Designing a helical minibinder against an RNA polymerase sigma factor

The site on this Rhizobiaceae RNA polymerase sigma factor poses a problem of mixed chemistry. Its largely helical surface intersperses nonpolar side chains with acidic and basic ones, so a binder must cover hydrophobic surface without stranding charges. All structures and binding outcomes here come from a predictive model, and none has been measured experimentally.

Target sequence: MPAIISEARQPSSRVEEQVVDLIPALRAFARTFTSSSFEADDLVQETLLRALRSIDQFAPGTSLKSWLFTIMRNVFRTQYKLRKRESPGAMDSAELSIPAAPAQEWSVLNGELRHALELLTPEHREVLVLVAGFGMSYKEAADICDCAIGTIKSRLNRAREELVTQMHGNPLN

Starting binder sequence: MSDDFEILYEEFEEIFDELSREFGENNEEIREMIREGRRRYRRMRDRGASPESIMVFVIYFNIKVDVKHAQQ

The predicted pose of the binder on its target:
């Protein structure tokens, strides 16, 4: 019975590798919560640590991205709000963007679009980013935000209206 | 450095594909609008726009398609 050693392994995607592949999406979602690239990177790092420690709780066959975004939102609510309350003006956003030289036709429009997003309430911005930016269903967004689907629909409608108002009624033409 | 964002860029492409399926099937004006938006996204990406700037554009474009569809 000593020949139990078998080479019957197949390489397969592990959930941990899939988590790493989603880091850019996590970084993009983190910018919903903070304008500082350092704070966004900290949030991504903490999200990854918690995700990997809790990987056994991820239900295979469900959306890994939604699960990770839920973790990130919960990390933000626990840790970032505490820092903001203690030191609301201490963080400098001067390193927020290291600009590549984008086409000029988009630099002005992007500035207006970004400003309009920052004027939304966090709840409206969050839903807009999840649904319009990441293509999430209303149910996925509701699960991530821990609210009713109807709340997602009303927040999304209000976010769209506010964005159009901030852009003077014609930002996308 | 540019490879760091490949998954995110694939997700942006999927958003344009979904917009086409959902809103463009029987509407040539919206289908052309989506093609124009995708071209703009790709120019931003290829010219090195930050992923944040591209996400902002994708969000606004998604809304633009929604509004245009609702007007019809």
């Amino acid at each position: 019975m000593p020949a139990i050693i078998s080479e019957a392994r197949q390489p397969s995607s592990r959930v941990e590798e899939q988590v790493v592949d989603l880091i850019p999406a996590l970084r993009a979602f983190a910018r919903t919560f903070t304008s500082s690239s350092f704070e966004a990177d900290d949030l991504v790092q903490e999200t990854l640590l918690r995700a990997l420690r809790s990987i056994d709780q991820f239900a295979p066959g469900t959306s890994l991205k939604s699960w990770l975004f839920t973790i990130m939102r919960n990390v933000f609510r626990t840790q970032y709000k505490l820092r903001k309350r203690e030191s609301p003006g201490a963080m400098d956003s001067a390193e927020l963007s290291i600009p590549a030289a984008p086409a000029q036709e988009w630099s002005v429009l992007n500035g207006e679009l970004r400003h309009a997003l920052e004027l939304l309430t966090p709840e409206h911005r969050e839903v807009l980013v999840l649904v319009a930016g990441f293509g999430m269903s209303y149910k996925e967004a509701a699960d991530i935000c821990d609210c009713a689907i109807g709340t997602i629909k009303s927040r999304l409608n209000r976010a769209r209206e506010e964005l159009v108002t901030q852009m003077h009624g014609n930002p996308l033409n | 450095m540019s490879d760091d964002f490949e998954i995110l860029y694939e997700e942006f492409e999927e958003i344009f594909d979904e917009l086409s399926r959902e809103f463009g099937e029987n509407n040539e004006e919206i289908r052309e609008m989506i093609r124009e938006g995708r071209r703009r996204y790709r120019r931003m990406r290829d010219r090195g726009a930050s992923p944040e700037s591209i996400m902002v554009f994708v969000i606004y474009f998604n809304i633009k398609v929604d509004v245009k569809h609702a007007q019809q």

The 72-residue starting binder has no reliably predicted position on the target. Each mutant is made from, and compared with, the working design, meaning the best so far.

1. The mutant carrying V58A, I59K and F61V scores below the starting design. Neither docks convincingly, so contacts cannot explain the difference. All three edits reduce the hydrophobic character of the binder's third helix, and none is kept.

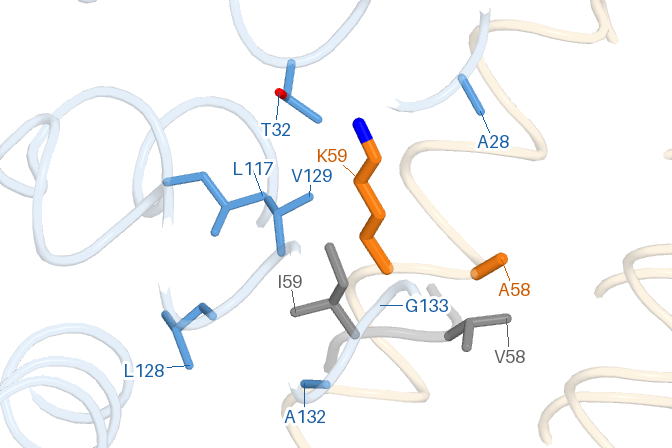
I59K and V58A with target Leu128, Val129 and Ala132, showing old side chains in gray, new ones in orange and target residues in blue. Here and below, any dashes link polar atoms that lie close in one sampled model; the text follows the consensus of the predictions, so the two can differ.

2. K64M leaves the score about where it was. Exchanging a positive charge for a neutral, flexible side chain in the third helix yields no settled binding mode, and Lys64 stays.

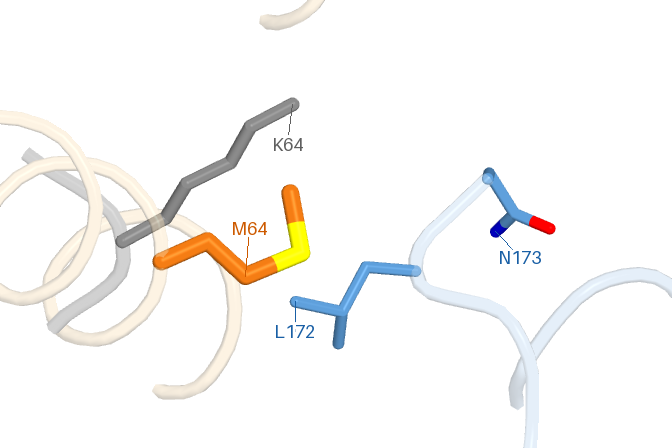
K64M with target Leu172 and Asn173.

3. With Y60M, the mutant scores level with the starting design. Placement is uncertain with either the ring or methionine, so this says little about the position, and Tyr60 remains.

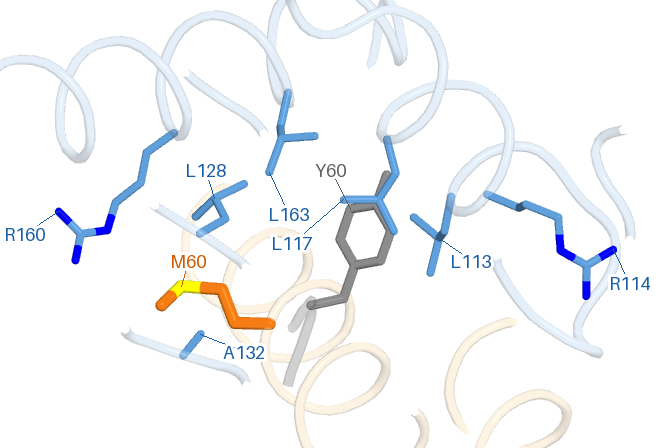
Y60M with target Leu113, Leu117 and Leu163.

4. I63V is predicted to bind far better. The binder now docks in a defined position, with its Val63 against target Arg160 and Leu163. Valine keeps isoleucine's branching but is one carbon smaller, which suggests that space here is tight, although there are no dependable earlier contacts to compare. This becomes the working design.

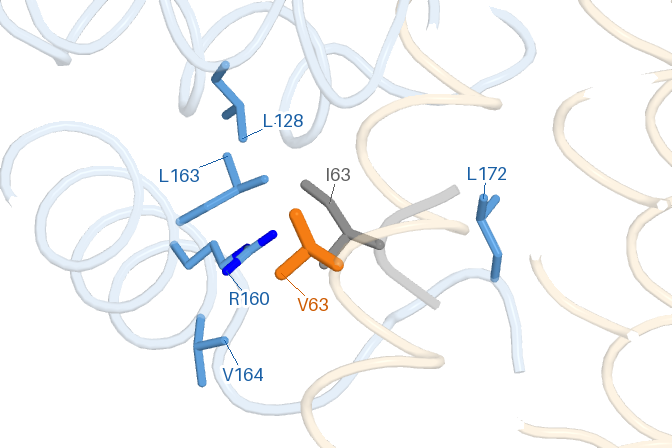
I63V with target Arg160, Leu163 and Val164.

5. V56E scores above the working design and is adopted. Binder Val56 lay against target Leu113 and Leu117. Glutamate keeps those contacts and also reaches target Arg114, forming a salt bridge. Its carbon stem and charged tip appear to suit a nonpolar patch with a basic rim, even though binder Met55 loses contact with target Ala28.

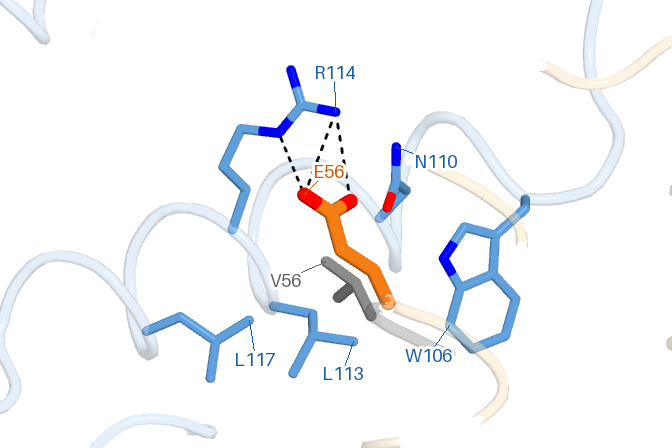
V56E with target Leu113, Arg114 and Leu117.

6. Together, L8N, E18W and R40I score far below the working design and are discarded. The complex is no longer placed reliably. Binder Leu8 had grazed target Pro24, Ala25 and Phe134, binder Glu18 had brushed target Gly135, and binder Arg40 had no consistent partner. Making a nonpolar contact polar is a plausible cause, but the edits cannot be separated.

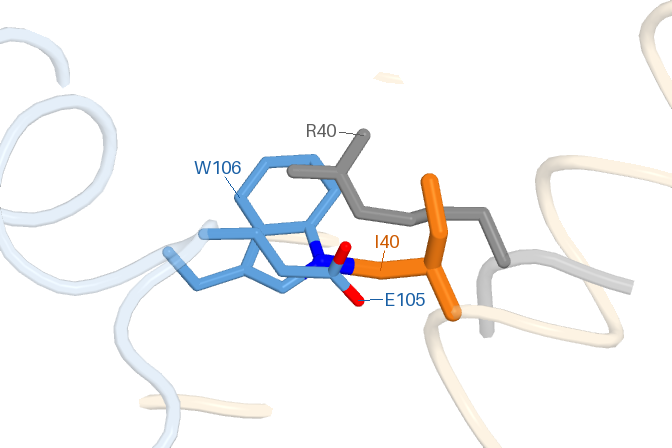
R40I with target Glu105 and Trp106.

7. The combination of E11Y, E52Q and Q71F is predicted to bind far worse and is dropped. Binder Glu11 loses its salt bridge to target Lys65, and the tyrosine only skims target Leu22. Binder Gln52 still rests on target Arg31 but lacks the complementary charge, while position 71 stays disengaged. Removing acids beside basic residues may explain the loss.

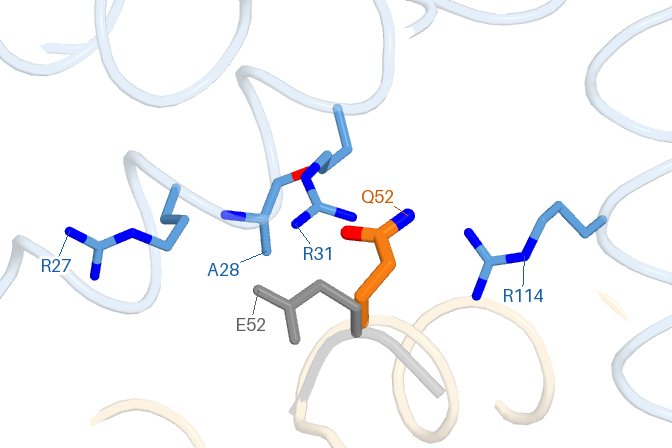
E52Q with target Arg27, Ala28 and Arg31.

8. F5M, I7A and R40S make no appreciable difference to the score and are not kept. Binder Met5 covers target Pro24 as phenylalanine did, binder Ala7 retains only a trace of isoleucine's contact with target Asp21, and position 40 has no stable contact either way. Position 5 seems not to need a ring.

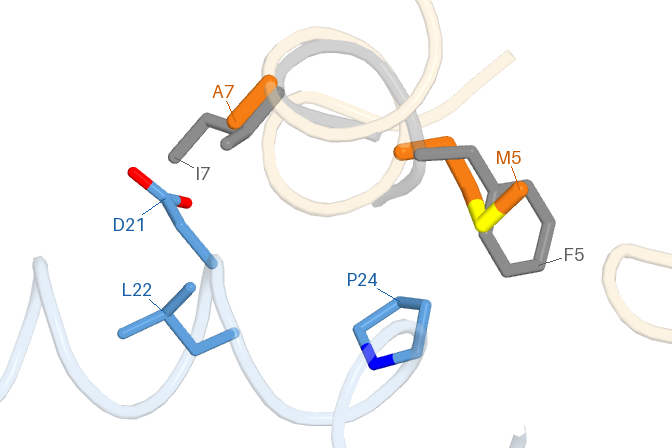
F5M and I7A with target Asp21 and Pro24.

9. Introducing F5E, E52D and N62D puts the mutant far below the working design, which stands. No dependable binding mode survives. Previously, binder Phe5 met target Pro24, binder Glu52 met target Arg31, and binder Asn62 hydrogen-bonded to the backbone of target Ala132. Aspartate lacks asparagine's hydrogen-bond donor and has less reach than glutamate, so either change could contribute, but no edit is isolated.

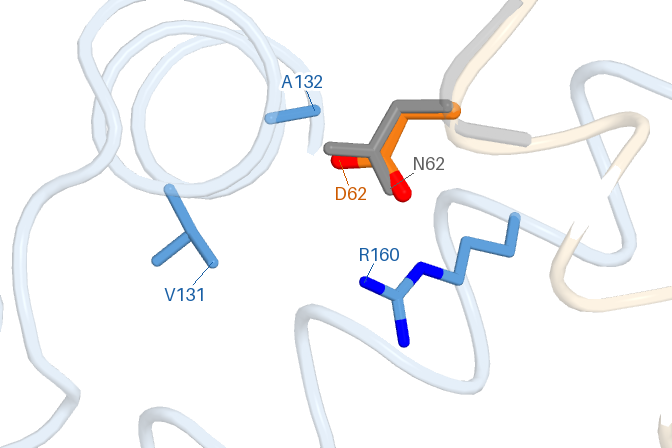
N62D with target Val131, Ala132 and Arg160.

10. D4A is predicted to bind better and is carried forward. Binder Asp4 only grazed target Pro24, whereas alanine sits against both Pro24 and Asp21. Binder Met55 also regains target Ala28. A small, neutral side chain probably lets the first helix approach without bringing two carboxylates together.

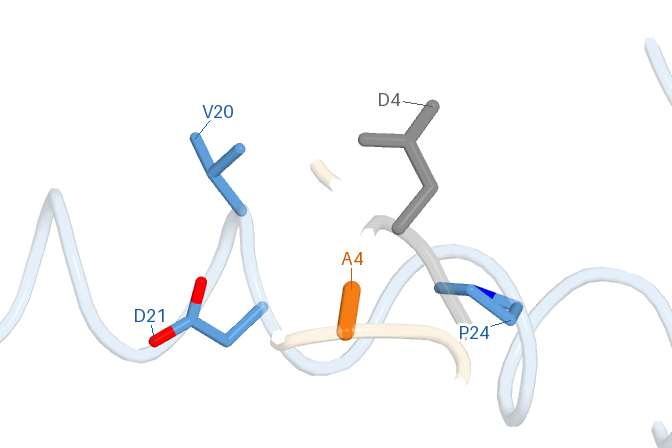
D4A with target Asp21 and Pro24.

11. V63A scores below the working design, so valine stays. Alanine keeps contact with target Arg160 but loses Leu163. Binder Val67 picks up target Arg160, Glu161 and Val164, while in the first helix Leu8 leaves target Ala25 and Ile15 leaves target Phe134 and Gly135. Taken with mutant 4, this suggests a space that isoleucine overfills and alanine underfills.

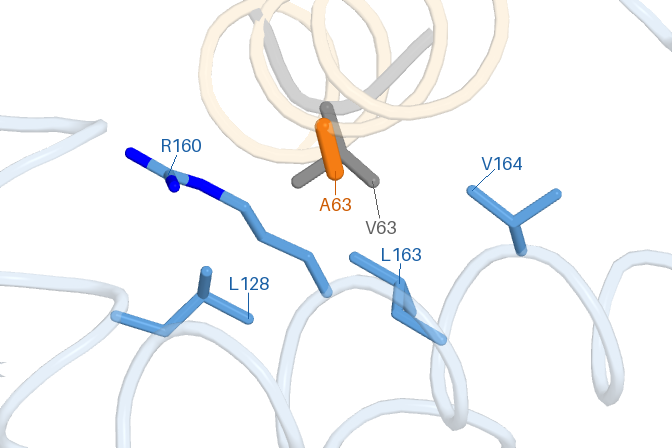
V63A with target Arg160 and Leu163.

12. Predicted binding is worse with E11K, R47Q and E56L, and the set is rejected. Binder Lys11 puts a like charge beside target Lys65 where there was a salt bridge. Binder Leu56 touches target Leu113 and Arg114 but loses Leu117 and the ion pair, and binder Gln47 gives up a faint contact with target Trp106. The lost charge pairing may outweigh new contacts from binder Met55 to target Thr32 and Val129.

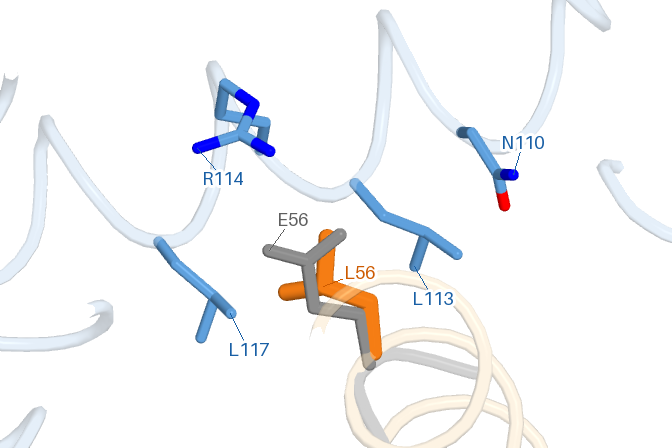
E56L with target Leu113, Arg114 and Leu117.

13. F5E alone scores above the working design and is retained. Binder Glu5 lies on target Pro24 just as phenylalanine did, and binder Ile15 loses target Gly133, so the contacts do not explain the gain. The result points to the other edits as the trouble in mutant 9, although the background now includes D4A.

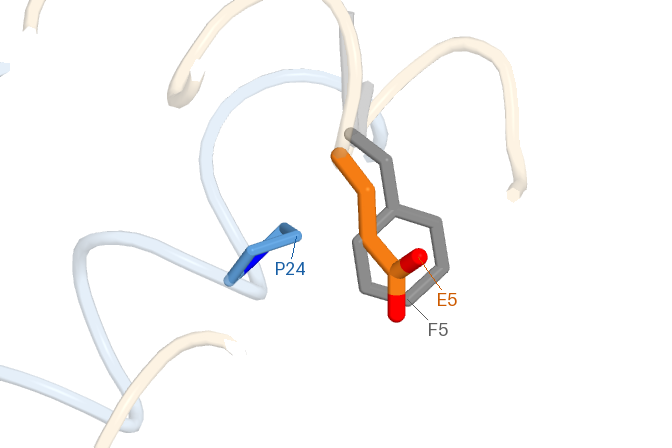
F5E with target Pro24.

14. S53A scores about the same as the working design, and serine remains. Binder Ser53 hydrogen-bonds to target Asn110, while alanine merely brushes target Trp106. That hydrogen bond appears to add little, perhaps because water can satisfy the same groups.

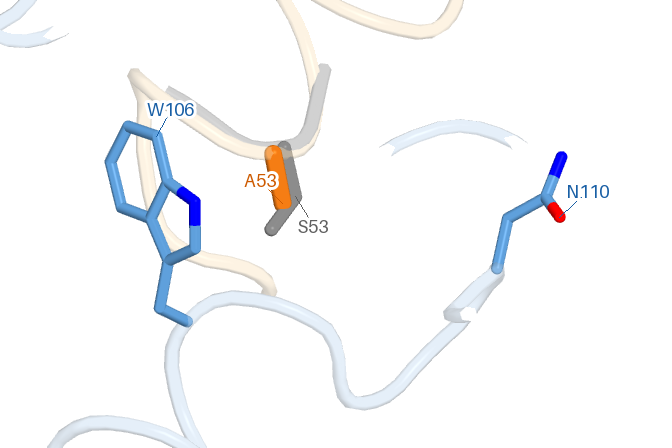
S53A with target Trp106 and Asn110.

15. With E18R, A49V and I59A, the binder is predicted to bind better, and all three edits are kept. Two previously disengaged binder positions find partners: Arg18 hydrogen-bonds to the backbone of target Gly135, and loop residue Val49 meets target Trp106. Binder Ala59 keeps only target Ala132, giving up isoleucine's contacts with Leu128, Val129 and Gly133.

Elsewhere, binder Leu8 gains target Phe134, binder Met55 gains target Val129, and binder Arg40 bonds to the backbone of target Leu172. Binder Glu56 stops packing against target Arg114 but keeps the salt bridge. Less bulk at 59 may let the helices settle closer, though no single edit can be credited.

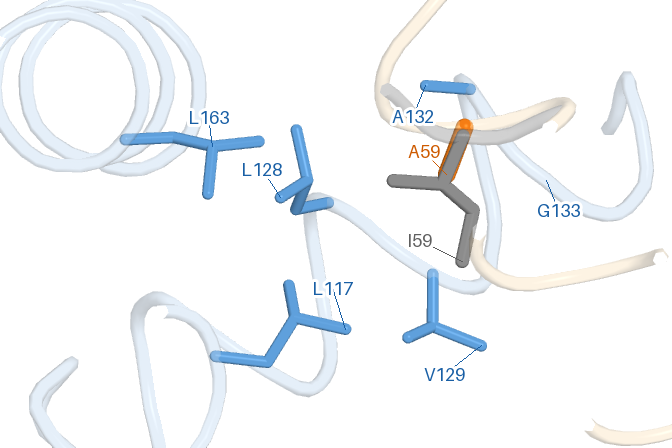
I59A with target Leu128, Val129, Ala132 and Gly133.

16. N62M scores far below the working design, so asparagine stays. Methionine cannot make the hydrogen bond to the backbone of target Ala132 and touches Gly133 instead. The binder shifts: its Ala4 and Glu5 leave the target's Asp21 and Pro24 patch, while its Glu52 and Met55 move onto Pro24. Asn62 therefore seems to hold the binder in register, consistent with mutant 9.

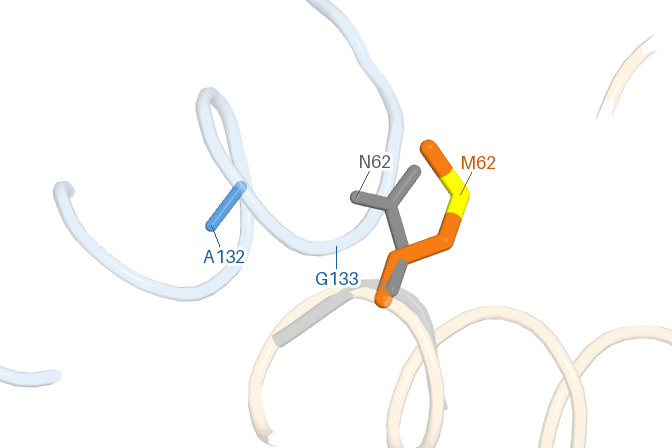
N62M with target Ala132 and Gly133, with the old binder superimposed on the new pose.

17. The mutant with A4R, M55L and A59D is predicted to bind far worse and is not adopted. Docking becomes uncertain. Binder Ala4 had fitted against target Asp21 and Pro24, binder Met55 had spanned target Ala28, Val129, Gly133 and Phe134, and binder Ala59 had faced target Ala132. Crowding at 4, branching at 55 or a buried charge at 59 could each be responsible.

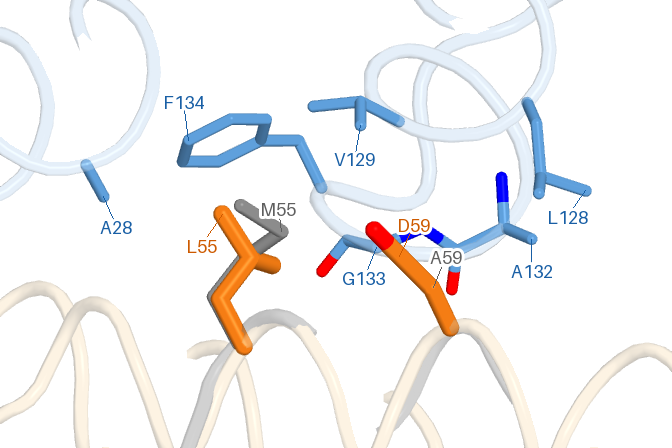
M55L and A59D with target Ala28, Val129, Ala132 and Phe134, with the mutant superimposed on the earlier design's pose.

The best design is mutant 15, which carries D4A, F5E, E18R, A49V, V56E, I59A and I63V. It scores far above the starting binder, and its interface is predicted with confidence.

Final binder sequence: MSDAEEILYEEFEEIFDRLSREFGENNEEIREMIREGRRRYRRMRDRGVSPESIMEFVAYFNVKVDVKHAQQ

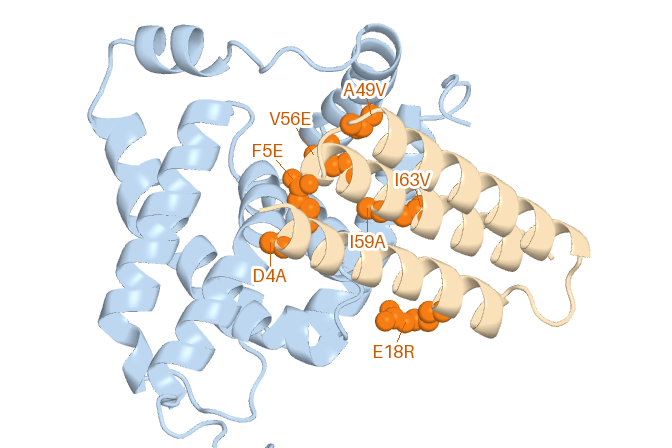
The final complex, with the target in pale blue, the binder in pale orange and side chains that differ from the start as orange spheres.

The predictions favor a closely fitted third helix at the center of the interface. Single edits support valine at binder position 63 near target Arg160, asparagine at 62 for the backbone of target Ala132, and glutamate at 56 across target Leu113, Leu117 and Arg114. In the first helix, they support alanine at 4 against target Asp21 and Pro24, and glutamate at 5.

Other preferences rest on grouped edits or the final model. Nonpolar binder residues cover the hydrophobic surface: Leu8, Ile15 and Met55 around target Phe134, Ala59 at target Ala132, Tyr60 against target Leu113, Leu163 and Met167, and Met44 and Val49 on target Trp106. Binder Glu11, Arg47 and Asp66 pair with target Lys65, Glu105 and Arg160, respectively, and binder Glu52 lies by target Arg27 and Arg31. Binder Arg18 and Arg40 reach the backbone of target loops.

The predictions disfavor a side chain larger or smaller than valine at 63, losing the amide at 62, and an acid at 4. Less certainly, they argue against charge at 59, a polar residue at 8, and removing or reversing the acids that face the target's basic residues.